# Refining an antibody Fv against a TfoX N-terminal domain protein

The target is a TfoX N-terminal domain-containing protein from Microbacterium, and the sequence used may represent just one domain of it.

Target sequence: MAESGLEEKRMFGTRAFLLNGRILVGTRKAGVLLVRVSEERGTELLTEPGVSVAVMGKKSMGASWLDIDPAVIEADEELMFWVDAARESAAD

The binder was an antibody Fv, with a heavy chain (HC) and a light chain (LC), each numbered sequentially.

Starting sequences: VH: EVHLQQSGPELVKPGASVKMSCKTSGYTSTDYLMHWMKQSHGKSLEWIGGIIPVLEKTTYNQKFKVRATLTVGRSSSTAYMDLRSLTSEDSAVYYCVREEEKGGDGSDVWGAGTTVTVSS VL: DIVLTQSPGSLTVSLGQRATISCRASESLISSGNNYLHWYQQKPGQSPKLLIYRASRLAFGIPARFNGSGSGTDFALTINPVEADDVATYFCQQNKHGVLTFGGGTKLEIK

Computed backbone of the complex, before any changes:
Amino acid sequence: MAESGLEEKRMFGTRAFLLNGRILVGTRKAGVLLVRVSEERGTELLTEPGVSVAVMGKKSMGASWLDIDPAVIEADEELMFWVDAARESAAD
Amino acid sequence: EVHLQQSGPELVKPGASVKMSCKTSGYTSTDYLMHWMKQSHGKSLEWIGGIIPVLEKTTYNQKFKVRATLTVGRSSSTAYMDLRSLTSEDSAVYYCVREEEKGGDGSDVWGAGTTVTVSS
Amino acid sequence: DIVLTQSPGSLTVSLGQRATISCRASESLISSGNNYLHWYQQKPGQSPKLLIYRASRLAFGIPARFNGSGSGTDFALTINPVEADDVATYFCQQNKHGVLTFGGGTKLEIK
Repeated sequence: MAESGLEEKRMFGTRAFLLNGRILVGTRKAGVLLVRVSEERGTELLTEPGVSVAVMGKKSMGASWLDIDPAVIEADEELMFWVDAARESAAD
Repeated sequence: EVHLQQSGPELVKPGASVKMSCKTSGYTSTDYLMHWMKQSHGKSLEWIGGIIPVLEKTTYNQKFKVRATLTVGRSSSTAYMDLRSLTSEDSAVYYCVREEEKGGDGSDVWGAGTTVTVSS
Repeated sequence: DIVLTQSPGSLTVSLGQRATISCRASESLISSGNNYLHWYQQKPGQSPKLLIYRASRLAFGIPARFNGSGSGTDFALTINPVEADDVATYFCQQNKHGVLTFGGGTKLEIK
């Protein structure tokens, strides 16, 4: 649960996962999961169902910021896959 | 250098709305929370609400929830507060402030404030 | 909402003396081993400035003559020695549950 500086906390009514004070995983509008990864890892993960590059304001954020369709996150197991992916990418 | 540039003073009539802005510079806005505070002349501060810019998640003081809307324009590095249905009790200085994204370390950088005057 | 009660409302001290400002919370401000109580200074005509965070930690650039203490529901800000530049109003603030509330303020004056 509390690995290597990873912190899970409730922020503004939602669960968020932080590493070194920065959000790596959190829920956006409409339940979309925002996941921060390395660009290399994001490029690999874009082949997964329900994964797209996040768009904030008028710009694509690039492959290091992924939006995950809530329809493909049915249980905590799927959520933890994304948390682990983000944490492992931040260790790079 | 870290800076929060707030929009200029507003003079409005009762029942009007105002939308004030807070332009951020000198830091990565997706790594911080932003709060809005109200201070009536000679009084303490009241928290209106906050936003997590990277998630676009908001939370509000129940006192302001019906009348206040917090938004961000991440590509422009600007946060906004829309306050509606103004009365003379809304005459105050309004501050935007940042807090580290993890929360709990207090509000370390404050804007200079936007003065709103509601003429009766 | 968590109510913060500051005392005194105003305080007059001599230069070089010790000033102590109290803040009492309506419920414990401890979460995960941390006290979510912060102190701000507001000089006339200026925005508030963070002095102390999480009860006892000095904010960036704040001199060590400012000291925060206390835990749970009872907290204090101590200024020792008081200097002329310390004339201001001081506020405590909590953010334990994501809802922020402030104390009523304490005005510090120099006699």

The site spanned several strands and loops. In the starting model, HC CDR-H2 lay against target M11, F12, L34 and W65, while HC D31 formed salt bridges with target R22 and R36. Residues labelled HC or LC belong to the binder, and all others to the target.

All structures and outcomes here were computed, with each change judged from a predicted interface rather than an experiment. Each variant was built on the running best and compared with it.

## HC L to I at position 33, T to N at 58 and E to A at 101

This variant scored level with the starting design, which remained the running best. HC I33 covered M11 and F12 as leucine had, and HC position 58 still only grazed F12. HC A101 lost glutamate's hydrogen bond to the I23 backbone but stayed against that residue, suggesting the bond was dispensable.

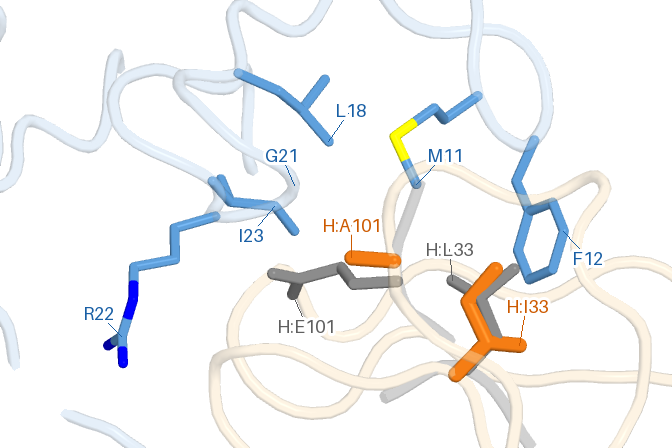
HC E101A and L33I near target M11, F12 and I23, with old side chains gray, new ones orange and target residues blue. Each close-up shows one of several predicted models, with close polar atoms joined by dashes; the text goes by what most predictions agree on, which may be fewer bonds.

## HC G to I at position 50, T to N at 58 and T to R at 59

The variant scored far below the running best and was dropped. No reliable binding arrangement emerged. HC G50 and T59 had both bordered F12, so larger side chains may have crowded its ring.

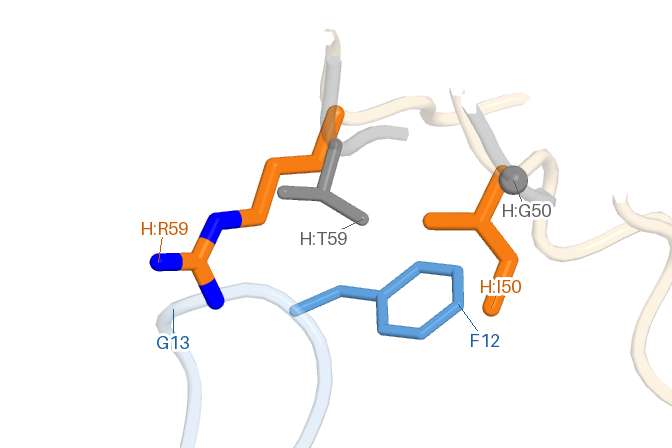
HC T59R and G50I near target F12 and G13, laid onto the earlier pose.

## HC G to Y at position 50, K to R at 102 and G to S at 103

These changes underperformed badly in silico and were discarded. The model could not place the Fv with confidence. Previously, HC K102 had rested on G21 and hydrogen-bonded to K9 through its backbone. Bulk at HC position 50 was again a suspect, though it was not tested alone.

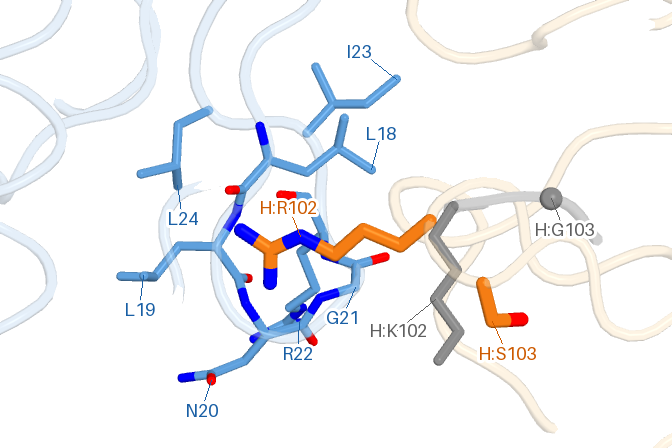
HC K102R and G103S near target N20, G21 and R22, laid onto the earlier pose.

## HC E to I at position 101

Predicted affinity rose, making this the running best. Isoleucine kept the contact with I23 but gave up the hydrogen bond to its backbone. A branched hydrocarbon probably suited this nonpolar patch better than a carboxylate, which is costly to strip of water. Elsewhere, HC T30 reached W65 and HC R74 formed a backbone hydrogen bond with K58, while HC D31 lost its salt bridge to R22.

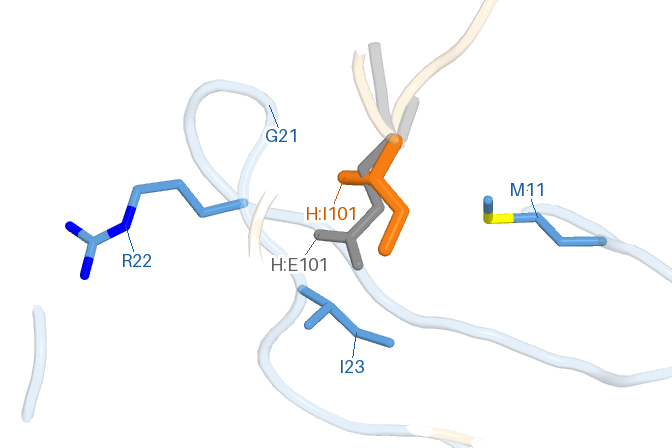
HC E101I among target M11, G21, R22 and I23.

## HC E to N at position 100

Predicted affinity hardly moved, so the running best stood. Neither side chain made lasting contact with the target, which may explain why the charge mattered little.

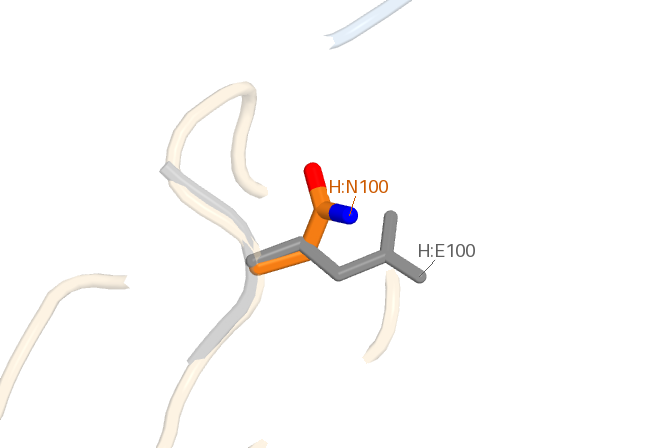
HC E100N, with no target residue close enough to draw.

## HC T to D at position 30 and K to L at 57; LC S to Y at 31

This combination scored below the running best and was set aside. HC position 30 traded W65 for a salt bridge with R36, while HC D31 lost its own bridge to that arginine, so the pairing merely moved. HC L57 shifted from R28 toward F12, keeping T14. LC Y31, like serine, found no stable partner.

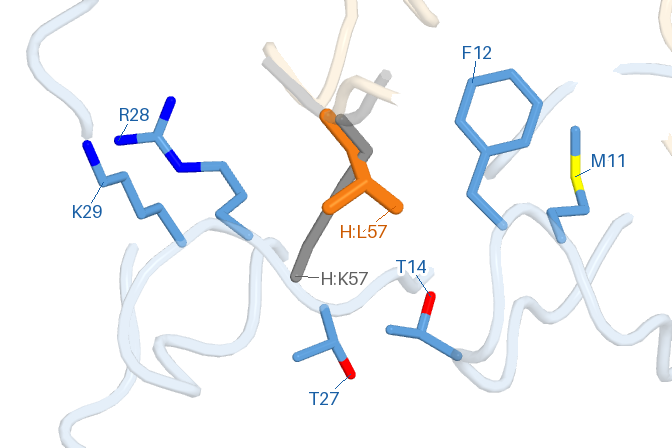
HC K57L near target F12, T14 and R28.

## HC K to L at position 57 and E to N at 100; LC S to Y at 31

The variant outperformed the running best in silico and replaced it. This time LC Y31 lay along E8, K9 and R10 and hydrogen-bonded to E8. Tyrosine suits such a strand, offering a ring for long side chains to rest on and a polar tip. HC L57 packed against F12, removing a positive charge from beside R28, while HC N100 stayed clear of the target.

The previous variant shared the leucine and tyrosine, and HC N100 alone had been neutral. That pointed to HC D30 as the earlier handicap, at least in that background.

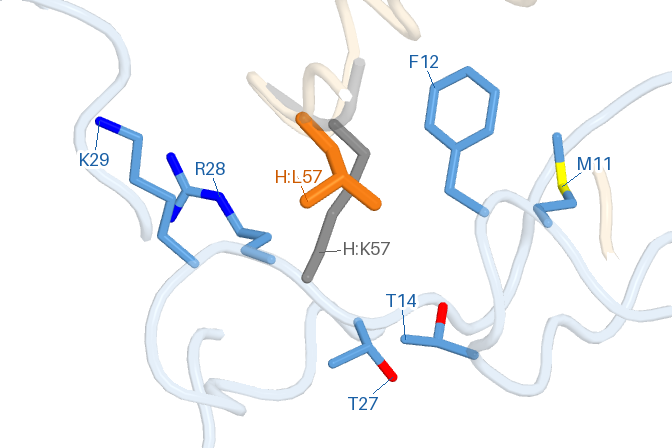
HC K57L near target M11, F12 and R28.

## HC T to V at position 58

This change scored about even and was not kept. Both of these similarly shaped residues only brushed F12, so the hydroxyl apparently contributed little.

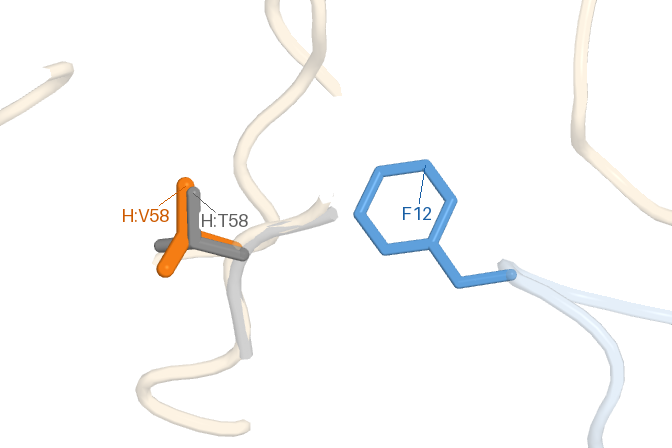
HC T58V beside target F12.

## LC H to E at position 97

The complex was predicted to be about as stable as before, and histidine stayed. Glutamate added packing and a salt bridge with R10 while preserving the backbone hydrogen bonds to F12 and G13. Exposed charge pairs often barely repay the cost of shedding water, which may have applied here.

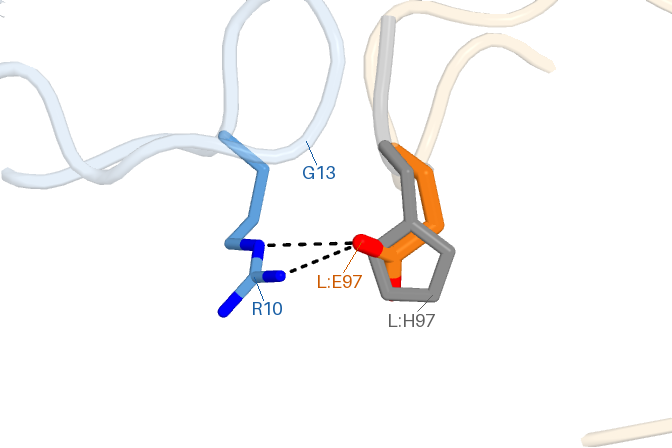
LC H97E near target R10 and G13.

## HC V to W at position 54, T to I at 59 and K to S at 102

Predicted affinity fell sharply, and the variant was rejected. The original residues had touched W65, F12 and G21, respectively, but the new complex was too uncertain to read. Tryptophan may have been too large beside W65, although any of the changes could have contributed.

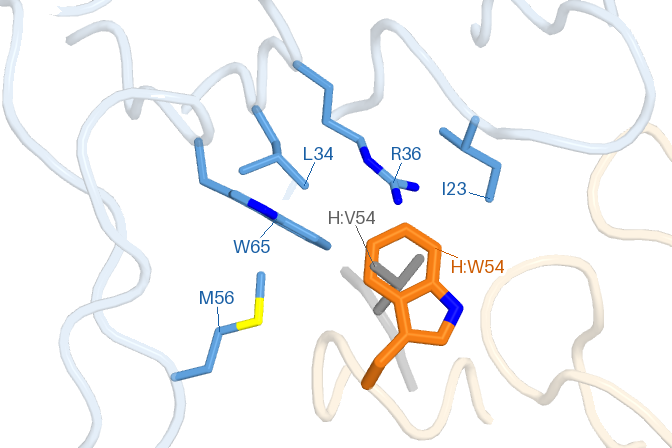
HC V54W near target L34, M56 and W65, laid onto the earlier pose.

## HC T to V at position 30, E to L at 56 and D to G at 105

Together these were predicted to destabilize the complex greatly, so none was retained. HC E56 had paired with R28, packed against M56 and hydrogen-bonded to the G57 backbone, whereas leucine only skimmed R28 and K29. HC G105 lost the salt bridge to K9, and HC E99 lost its bridge too. HC V30 reached W65, but this apparently could not offset the missing polar contacts.

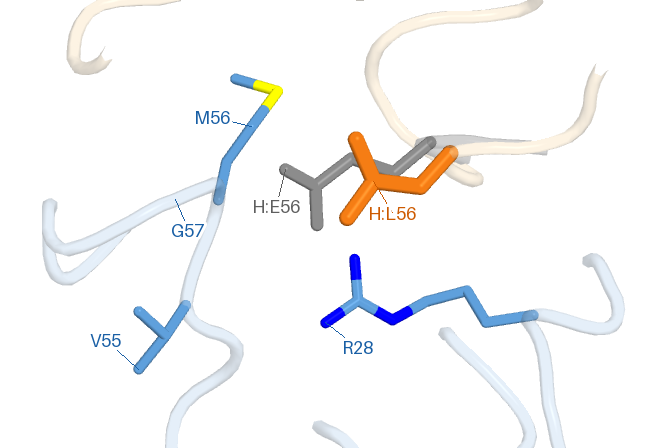
HC E56L near target R28, M56 and G57.

## HC V to T at position 54 and I to S at 101; LC G to V at 98

The running best held, as this variant scored far below it. No dependable pose was found. The HC changes put hydroxyls where hydrocarbon had met W65, L18 and I23, plausibly weakening nonpolar packing. LC V98 also added bulk near R10 and F12.

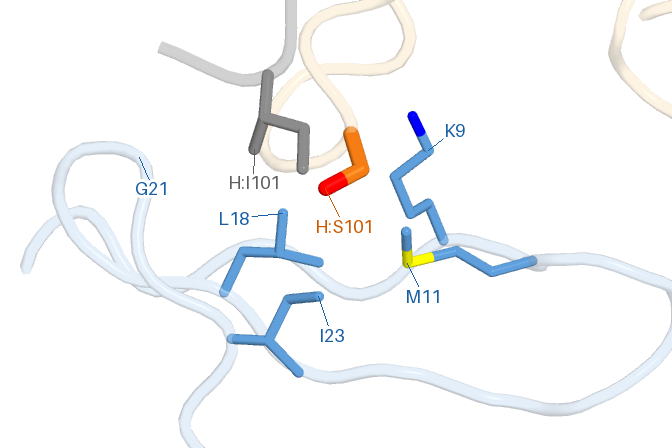
HC I101S near target L18, G21 and I23, laid onto the earlier pose.

## HC G to S at position 50 and T to S at 59; LC R to V at 54

This set underperformed in silico and was not carried forward. Both serines touched F12, but HC L33 lost its hold on M11 and F12. LC V54 gave up arginine's salt bridge with E7, along with an unfavorable approach to K9. Either the rearranged packing or the lost bridge could have been responsible.

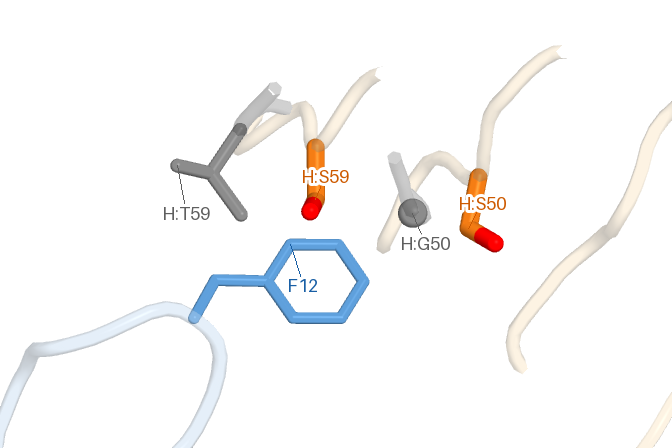
HC T59S and G50S around target F12.

## HC I to L at position 52 and K to V at 102; LC Y to R at 31

A steep fall in predicted affinity ruled this variant out. LC R31 lost tyrosine's contacts along E8 to R10 and brought a positive charge near K9, a likely source of repulsion. HC L52 kept F12 but lost M11, while HC V102 still touched G21 and gained a backbone hydrogen bond to K9.

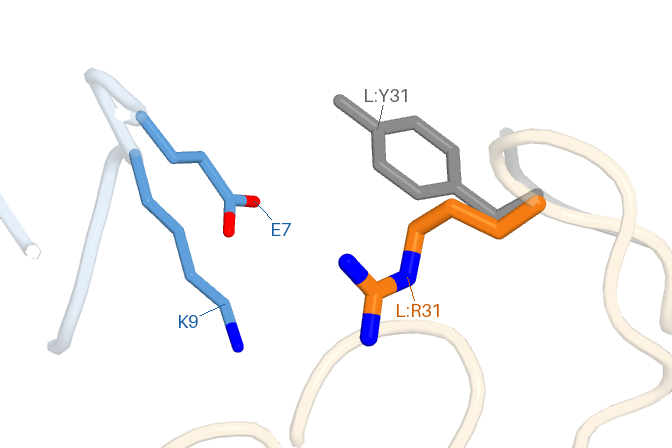
LC Y31R near target E7 and K9, with the old binder laid onto the new pose.

## HC T to D at position 30, L to P at 33 and G to P at 106

These changes were predicted to stabilize the complex and became the running best. The contacts did not explain why. HC P33 kept M11 but lost F12, and neither HC D30 nor P106 engaged the target steadily. HC L55 gained I23 as HC I101 lost it, and HC D105 released K9.

Proline restricts the backbone, so stiffer loops may have helped, but no change was isolated. HC D30, which did not pair with R36 this time, was evidently tolerable here.

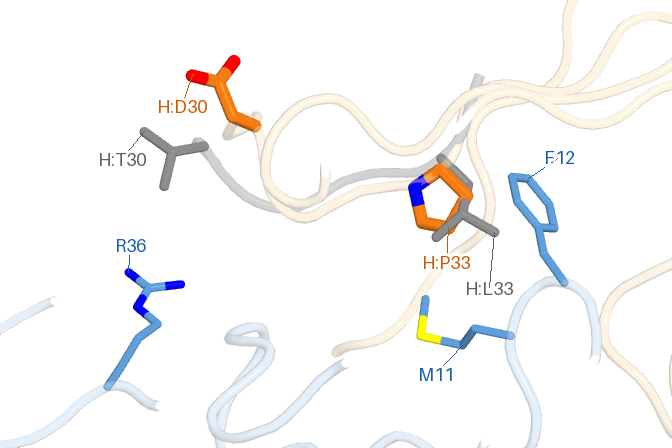
HC L33P and T30D near target M11, F12 and R36.

## HC I to L at position 52 and E to D at 56; LC Y to D at 31

The variant scored far below the running best and was abandoned. HC D56 kept the negative charge but lost the contacts with R28, M56 and G57, suggesting that glutamate's extra length mattered. LC D31 fell away from the E8 to R10 strand, and LC R54 lost its bridge to E7. HC L52 retained M11 and F12 and added I23, making it a less obvious cause.

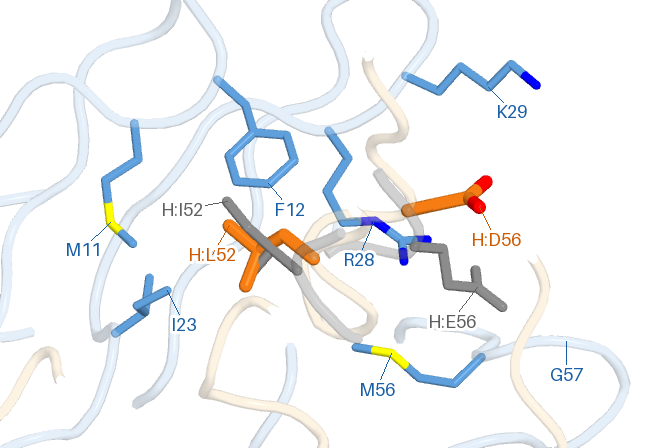
HC I52L and E56D near target M11, F12, R28 and M56.

## HC T to I at position 59 and K to D at 102; LC R to Y at 54

Predicted affinity fell, leaving the running best in place. HC I59 still met F12, but the short HC D102 only grazed N20 and G21, where lysine had packed on G21. LC Y54 could not reproduce the salt bridge with E7. Either loss may have mattered.

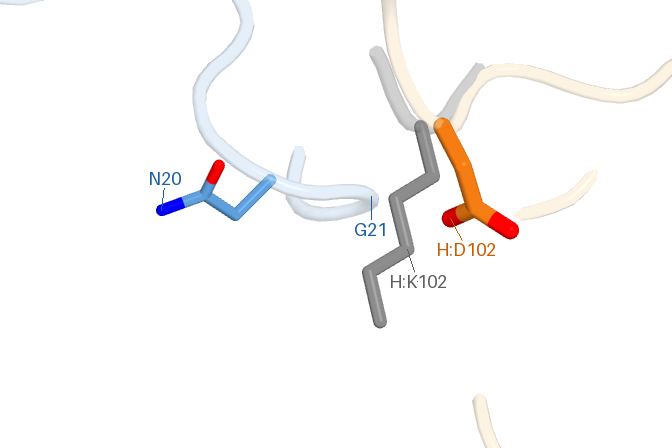
HC K102D beside target N20 and G21.

## The final design and what the predictions favor

The best design carried HC D30, P33, L57, N100, I101 and P106, plus LC Y31. It scored far above the starting design, with a confidently predicted interface.

Final sequences: VH: EVHLQQSGPELVKPGASVKMSCKTSGYTSDDYPMHWMKQSHGKSLEWIGGIIPVLELTTYNQKFKVRATLTVGRSSSTAYMDLRSLTSEDSAVYYCVRENIKGGDPSDVWGAGTTVTVSS VL: DIVLTQSPGSLTVSLGQRATISCRASESLIYSGNNYLHWYQQKPGQSPKLLIYRASRLAFGIPARFNGSGSGTDFALTINPVEADDVATYFCQQNKHGVLTFGGGTKLEIK

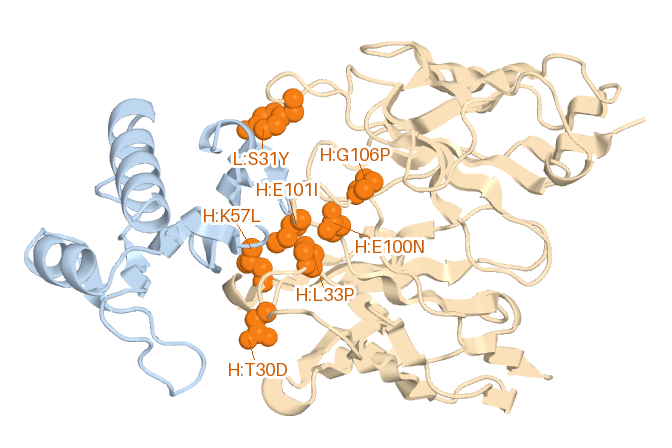
The final complex, with the target pale blue, the binder pale orange and side chains that differ from the start as orange spheres.

The predictions favored a nonpolar center. HC P33, H35, I52, L57 and T59 surrounded M11 and F12, while HC V54 met W65 and HC L55 covered I23 and L34. Isoleucine at HC position 101, finally resting on L18 and G21, was the only change shown to help by itself.

Around that center, the models favored matched polar partners: HC D31 for R22 and R36, the long acidic HC E56 for R28, HC E99 for K9, and LC R54 for E7. The E8 to R10 strand suited tyrosine at LC position 31, with backbone hydrogen bonds from LC H97 to F12 and G13 nearby. HC positions 58 and 100 tolerated the changes tried.

The predictions argued against enlarging HC G50, shortening or neutralizing HC E56, putting a charge at LC position 31, or replacing LC R54. Variants altering HC I52, V54, T59 or K102 also consistently scored lower. All these cautions came from combined changes, so they identify suspects rather than proven causes.